User: The target is pyridoxamine 5'-phosphate oxidase from Nocardioides.

Target sequence: MSVVVDLADLPDRLAEYDRGYLLTSRDGLVKAVSVRAVPADGVLRVPTPGRGSVANVGAHPPVTLLFPPLANPGMTLLVDGTAVADGDDVVITPTGAVLHKPVS

Starting antibody Fv: VH: QVQLVQSGAEVKKPGSSVKVSCKASGYTFNRHAIHWVRQAPGQGLEWMGIIFPIVDIAYYNQRFKGRVTITADESTSTAYMELSSLRSEDTAVYYCARGDWILAAIVYWGQGTLVTVSS VL: DIVMTQTPLSLSVTPGQPASISCRSSQSLLLSDGNNRLHWYLQKPGQSPQLLIYKASNRASGVPDRFSGSGSGTDFTLKISRVEAEDVGVYYCMQSLQTPYTFGQGTKLEIK

Model: Structures and binding effects alike are evaluated in silico, not measured.

User: With the heavy chain (HC) and light chain (LC) each numbered sequentially, what does HC p.Asp100Tyr + HC p.Trp101Val + LC p.Thr99Phe do?

Model: It is predicted to destabilize the complex greatly, so the starting design remains the reference. HC Trp101 in CDR-H3 hydrogen-bonds to target Leu7's backbone and covers a largely nonpolar patch including Pro11, Pro39 and Leu44. Valine is probably too small to replace it, and LC Phe99 lacks threonine's hydroxyl for bonding to target Asp86. The candidate cannot be placed reliably, so these explanations are inferences.

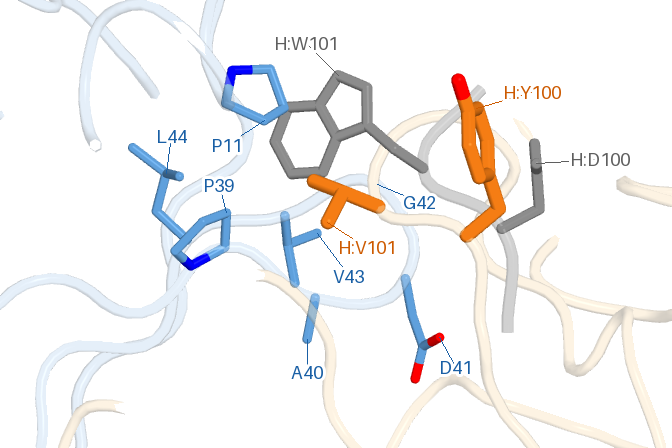
HC p.Trp101Val + HC p.Asp100Tyr near target Pro11, Asp41 and Leu44, with old side chains gray, new ones orange and target residues blue. In every panel, a dashed line is a polar contact in that particular model; the description keeps to bonds found in a majority of the models.

User: What about HC p.Phe52Met + HC p.Asp100Glu?

Model: This candidate underperforms badly in silico. HC Phe52 in CDR-H2 rests against target Val38, Ala40 and Arg45; methionine loses Arg45, and nearby HC Ile54 leaves target Val38. HC Glu100 also gives up aspartate's marginal contact with target Asp41 and Gly42. The missing ring may matter, but neither mutation is isolated.

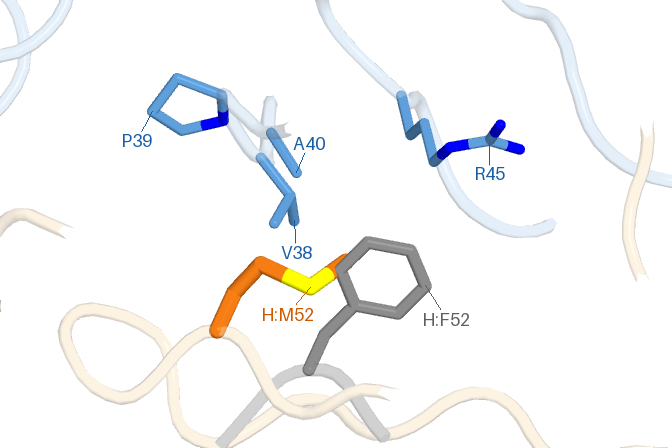
HC p.Phe52Met beside target Val38, Ala40 and Arg45.

User: And HC p.Phe52Asn + HC p.Trp101Tyr?

Model: Strong destabilization is predicted, with no dependable binding geometry. Asparagine removes the ring that meets target Arg45. Tyrosine, although aromatic, lacks tryptophan's breadth and its indole NH, the likely donor to target Leu7's backbone.

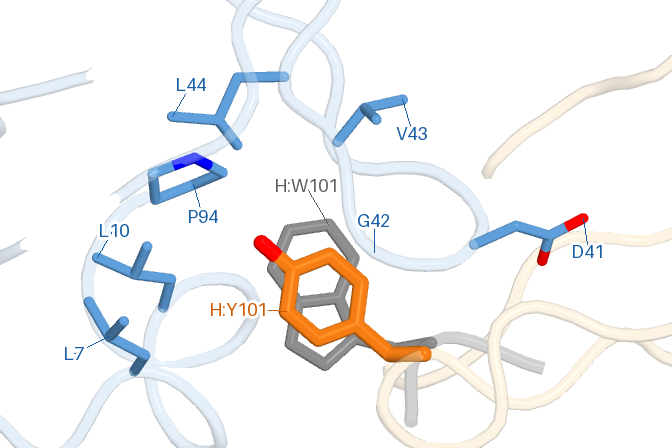
HC p.Trp101Tyr with target Leu7, Leu10, Leu44 and Pro94.

User: How does HC p.Ile57Leu + LC p.Asp33Lys + LC p.Ala60Phe fare?

Model: It falls far below the reference in silico. HC Leu57 keeps isoleucine's contact with target Pro47. In CDR-L1, position 33 leaves target Thr93 and LC Ser32 loses its hydrogen bond to target Thr82, although LC Leu31 gains target Val84. LC position 60 has no lasting target contact before or after, so any effect of that bulky ring is presumably indirect.

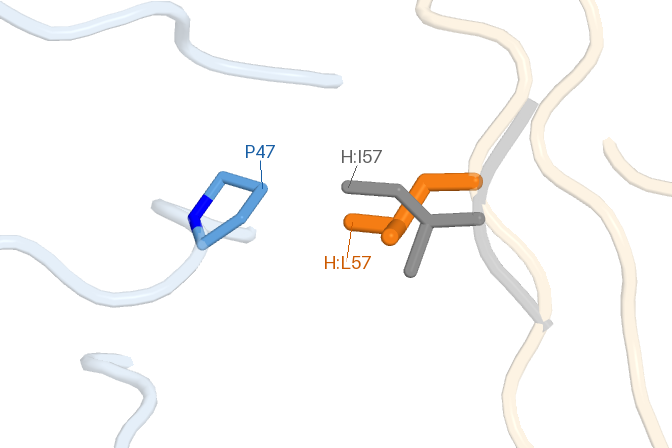
HC p.Ile57Leu next to target Pro47.

User: What happens with HC p.Phe52Ile + LC p.Ser32Asp?

Model: The pair is predicted to destabilize the complex. Like methionine, HC Ile52 keeps target Val38 and Ala40 but misses Arg45, suggesting that hydrophobicity alone is insufficient. LC Asp32 still touches target Thr82, but without serine's hydrogen bond.

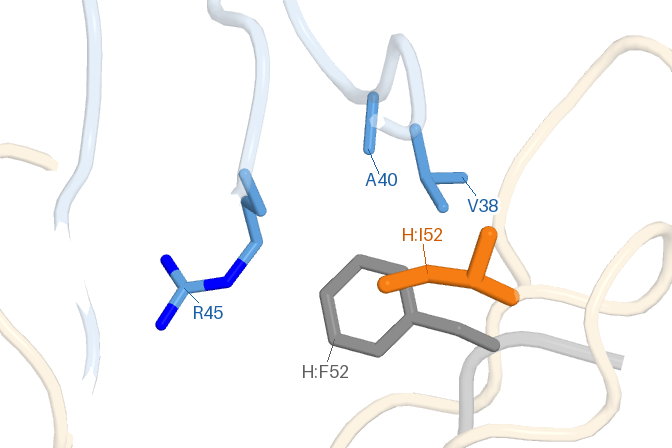
HC p.Phe52Ile with target Val38, Ala40 and Arg45.

User: And HC p.Phe52Asp + HC p.Ile102Leu + LC p.Ser32Gly?

Model: It underperforms in silico. HC Asp52 meets target Val38 and Pro39, leaving Ala40 and Arg45, while LC Gly32 has no side chain to reach target Thr82. HC Leu102 preserves contact with target Ala8. HC Arg31 gains a salt bridge to target Asp9, apparently too little to offset losses that include HC Tyr59's hydrogen bond to target Asp89.

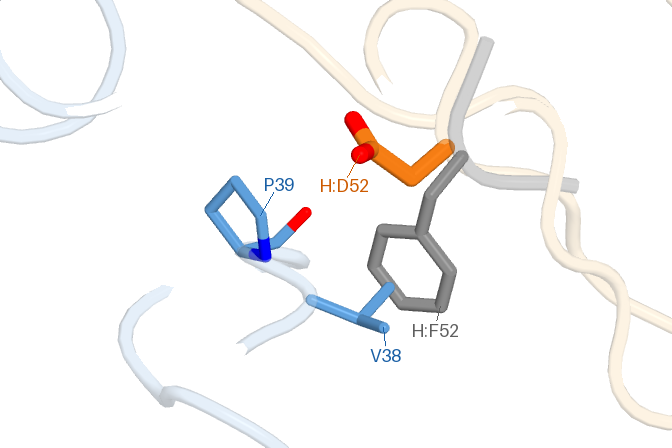
HC p.Phe52Asp near target Val38 and Pro39, with the old binder laid onto the new pose.

User: What comes of HC p.Gly99Lys + HC p.Trp101Phe + LC p.Asp33His?

Model: A large loss of stability is predicted, and the binding arrangement is uncertain. Phenylalanine offers less surface than tryptophan and no side-chain hydrogen bond. Lysine could crowd the spot where HC Gly99 skims target Asp41, and histidine replaces an LC contact with target Thr93. Their separate effects are unknown.

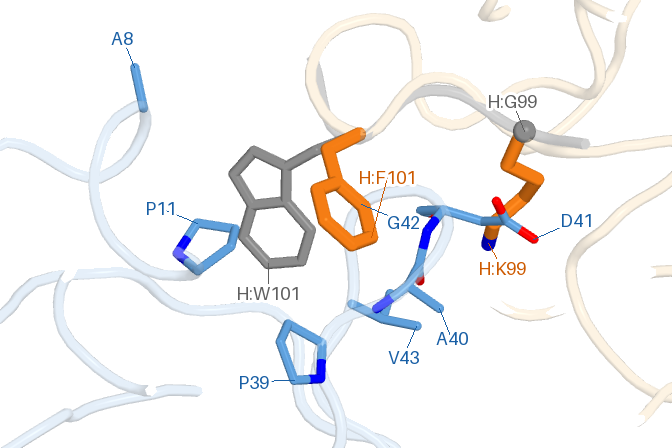
HC p.Trp101Phe + HC p.Gly99Lys laid onto the reference pose, near target Ala8, Pro39 and Asp41.

User: How about HC p.Ile57Leu + HC p.Asp100Thr?

Model: This candidate outperforms in silico and becomes the reference. The contacts do not explain why: HC Leu57 still lies against target Pro47, and HC Thr100, like aspartate, only grazes target Asp41 and Gly42. Removing a negative charge near target Asp41 could help, as could leucine's different shape.

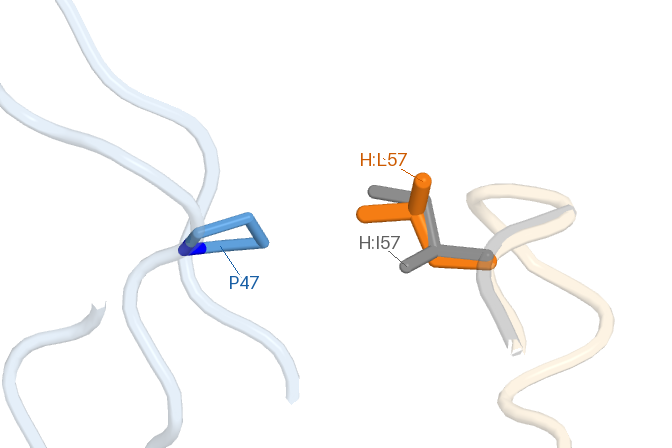
HC p.Ile57Leu beside target Pro47.

User: What does HC p.Phe52Tyr + LC p.Leu31Ile do?

Model: It is predicted to stabilize the complex, and both mutations carry forward. Tyrosine retains the ring's contacts with target Val38, Ala40 and Arg45 and adds a hydrogen bond to Arg45. That plausibly explains the gain, though LC Ile31, which like leucine just brushes target Thr93, may contribute.

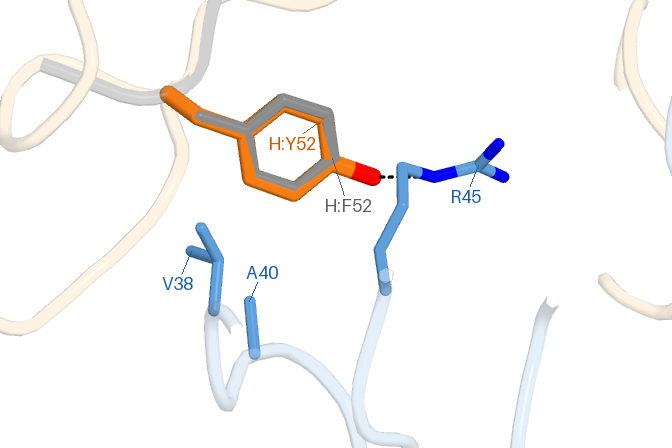
HC p.Phe52Tyr with target Val38, Ala40 and Arg45.

User: And HC p.Arg31Asn + HC p.Thr100Val + LC p.Tyr101Arg?

Model: In silico it underperforms severely, yielding no trustworthy pose. Asparagine cannot reproduce the CDR-H1 salt bridge between HC Arg31 and target Asp12. Valine removes a hydroxyl near target Asp41, and LC Arg101 may be repelled by target Arg45, which the tyrosine lightly touches.

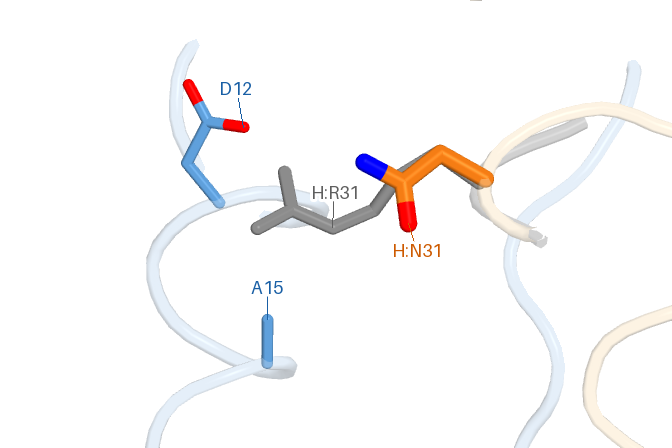
HC p.Arg31Asn near target Asp12 and Ala15.

User: What about HC p.Ile54Arg + LC p.Asp33Lys + LC p.Gly34Asp?

Model: Stabilization is predicted, making this the new reference. HC position 54 trades packing against target Val38 for glancing contact with Leu14, Ala15 and Tyr17. LC position 33 leaves target Thr93, and neither new LC side chain steadily engages the target. The benefit may be indirect: LC Ile31 now meets target Val84, and LC Tyr101 hydrogen-bonds to target Arg45, although contacts with target Arg36 and Gly42 are lost. LC p.Asp33Lys also appears in an earlier underperformer, so a combination's outcome need not apply to each member.

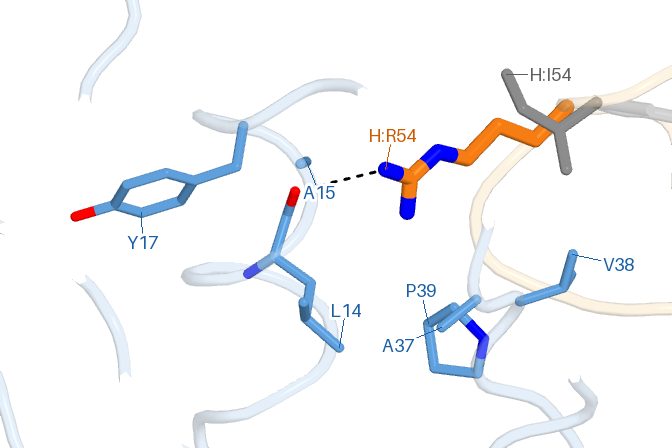
HC p.Ile54Arg among target Leu14, Ala15, Tyr17 and Val38.

User: How does HC p.Ile102Val + LC p.Gln98Asp compare?

Model: It underperforms by a wide margin in silico. The shorter HC Val102 scarcely reaches target Ala8. In CDR-L3, neutral LC Gln98 rests against target Asp86, whereas aspartate brings two negative charges together. Looser packing and repulsion may both contribute.

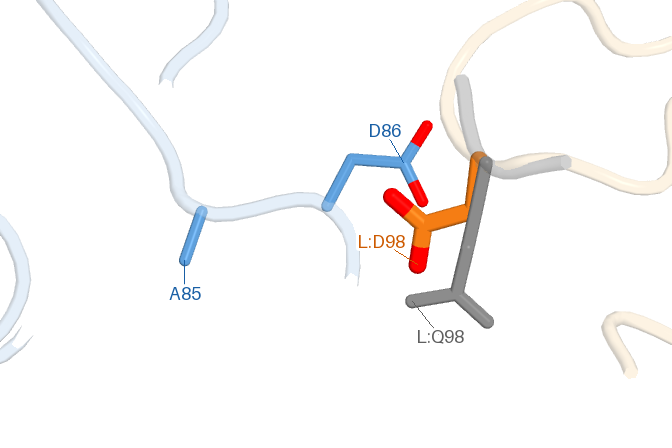
LC p.Gln98Asp beside target Ala85 and Asp86.

User: And HC p.Arg31Asp + HC p.Leu57Ile?

Model: The complex is predicted to be destabilized. HC Asp31 replaces the salt bridge to target Asp12 with a like-charge encounter and loses target Ala15, a likely cost. HC Ile57 keeps target Pro47, but reverses part of an earlier favorable pair. CDR-L1 also loses packing against target Thr82 and Val84.

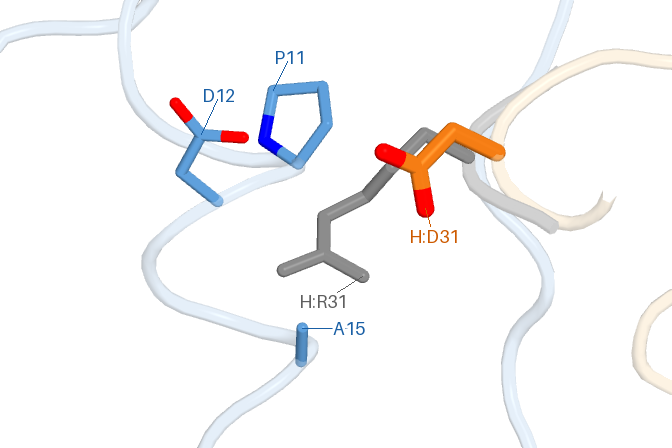
HC p.Arg31Asp with target Pro11, Asp12 and Ala15.

User: What happens with HC p.Tyr52Asp + LC p.Ile31Leu?

Model: Predicted stability drops sharply, and no reliable placement emerges. Aspartate might seem a partner for target Arg45, but it removes the ring and puts charge by nonpolar target Val38 and Ala40. That seems more disruptive than the conservative LC swap beside target Val84, though the two are not separated.

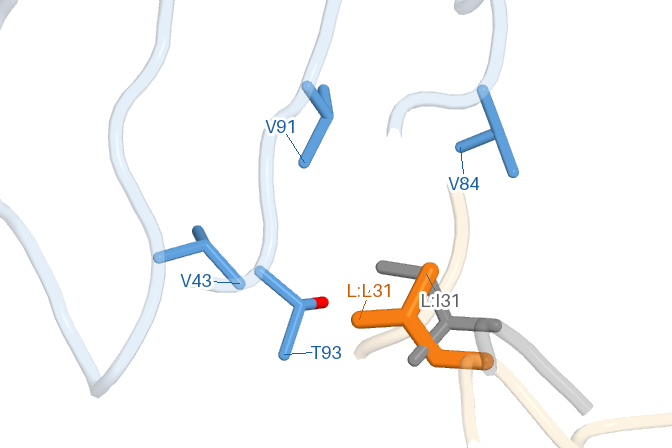
LC p.Ile31Leu near target Val43, Val84, Val91 and Thr93.

User: What about HC p.Ala33Asp + LC p.Ser32Thr + LC p.Thr99Tyr?

Model: This combination is predicted to destabilize the complex strongly. Where alanine lightly touches target Ala40 and Asp41, HC Asp33 presses on the former and brings like charge near the latter. LC Tyr99 exchanges hydrogen bonding to target Asp86 for packing against Arg45, which HC Tyr52 loses. LC Thr32 leaves target Thr82. New contacts elsewhere apparently cannot compensate.

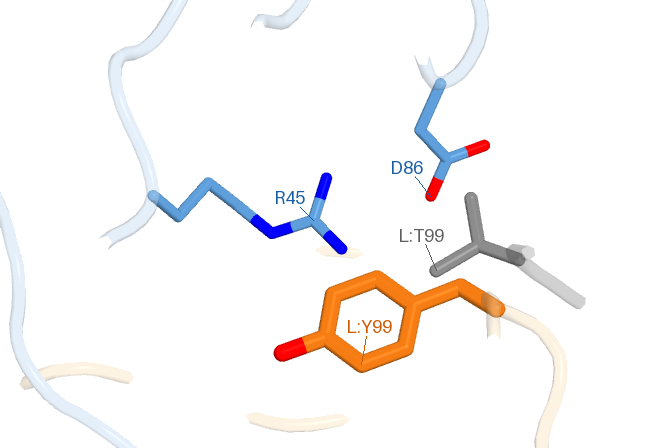
LC p.Thr99Tyr with target Arg45 and Asp86.

User: And HC p.Arg31Val + HC p.Arg54Leu?

Model: It underperforms the reference in silico. HC Val31 only skims target Asp12, Ala15 and Pro39, with no salt bridge, and HC Leu54 loses arginine's faint contacts. Every replacement of HC Arg31 is consistent with its positive charge mattering, though each comes with other mutations.

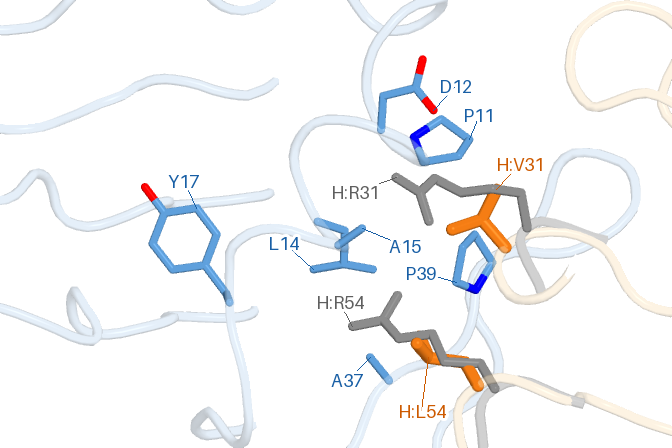
HC p.Arg31Val + HC p.Arg54Leu near target Asp12, Ala15, Tyr17 and Pro39.

User: Which design is best overall?

Model: The best carries HC p.Phe52Tyr + HC p.Ile54Arg + HC p.Ile57Leu + HC p.Asp100Thr + LC p.Leu31Ile + LC p.Asp33Lys + LC p.Gly34Asp. It far outperforms the start in silico, with a confidently modelled interface.

Final sequence: VH: QVQLVQSGAEVKKPGSSVKVSCKASGYTFNRHAIHWVRQAPGQGLEWMGIIYPRVDLAYYNQRFKGRVTITADESTSTAYMELSSLRSEDTAVYYCARGTWILAAIVYWGQGTLVTVSS VL: DIVMTQTPLSLSVTPGQPASISCRSSQSLLISKDNNRLHWYLQKPGQSPQLLIYKASNRASGVPDRFSGSGSGTDFTLKISRVEAEDVGVYYCMQSLQTPYTFGQGTKLEIK

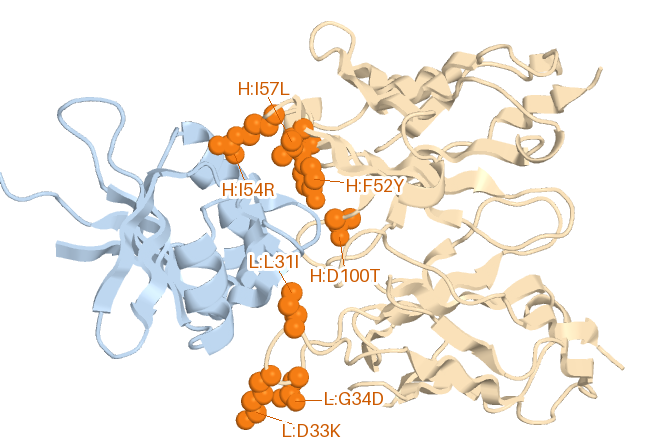
The final complex, with the target pale blue, the binder pale orange and side chains that differ from the start as orange spheres.

User: What does this target want from a binder?

Model: The predictions, all from combined mutations, favor HC Trp101 on the target's nonpolar patch, with HC Ile102 against target Ala8. They favor an aromatic ring at HC position 52, particularly tyrosine, which joins HC Tyr59 and LC Tyr101 around target Arg45. The target's acidic residues suit positive or hydrogen-bonding partners: HC Arg31 for Asp12, HC His35 for Asp41, LC Thr99 for Asp86 and HC Tyr59 for Asp89. Aliphatic HC Leu57 and LC Ile31 cover target Pro47 and Val84, while LC Ser32 meets target Thr82.

The predictions disfavor shrinking HC Trp101, removing the ring at HC position 52, putting bulky aromatics at LC position 99, and placing acidic side chains beside target Asp12, Asp41 or Asp86.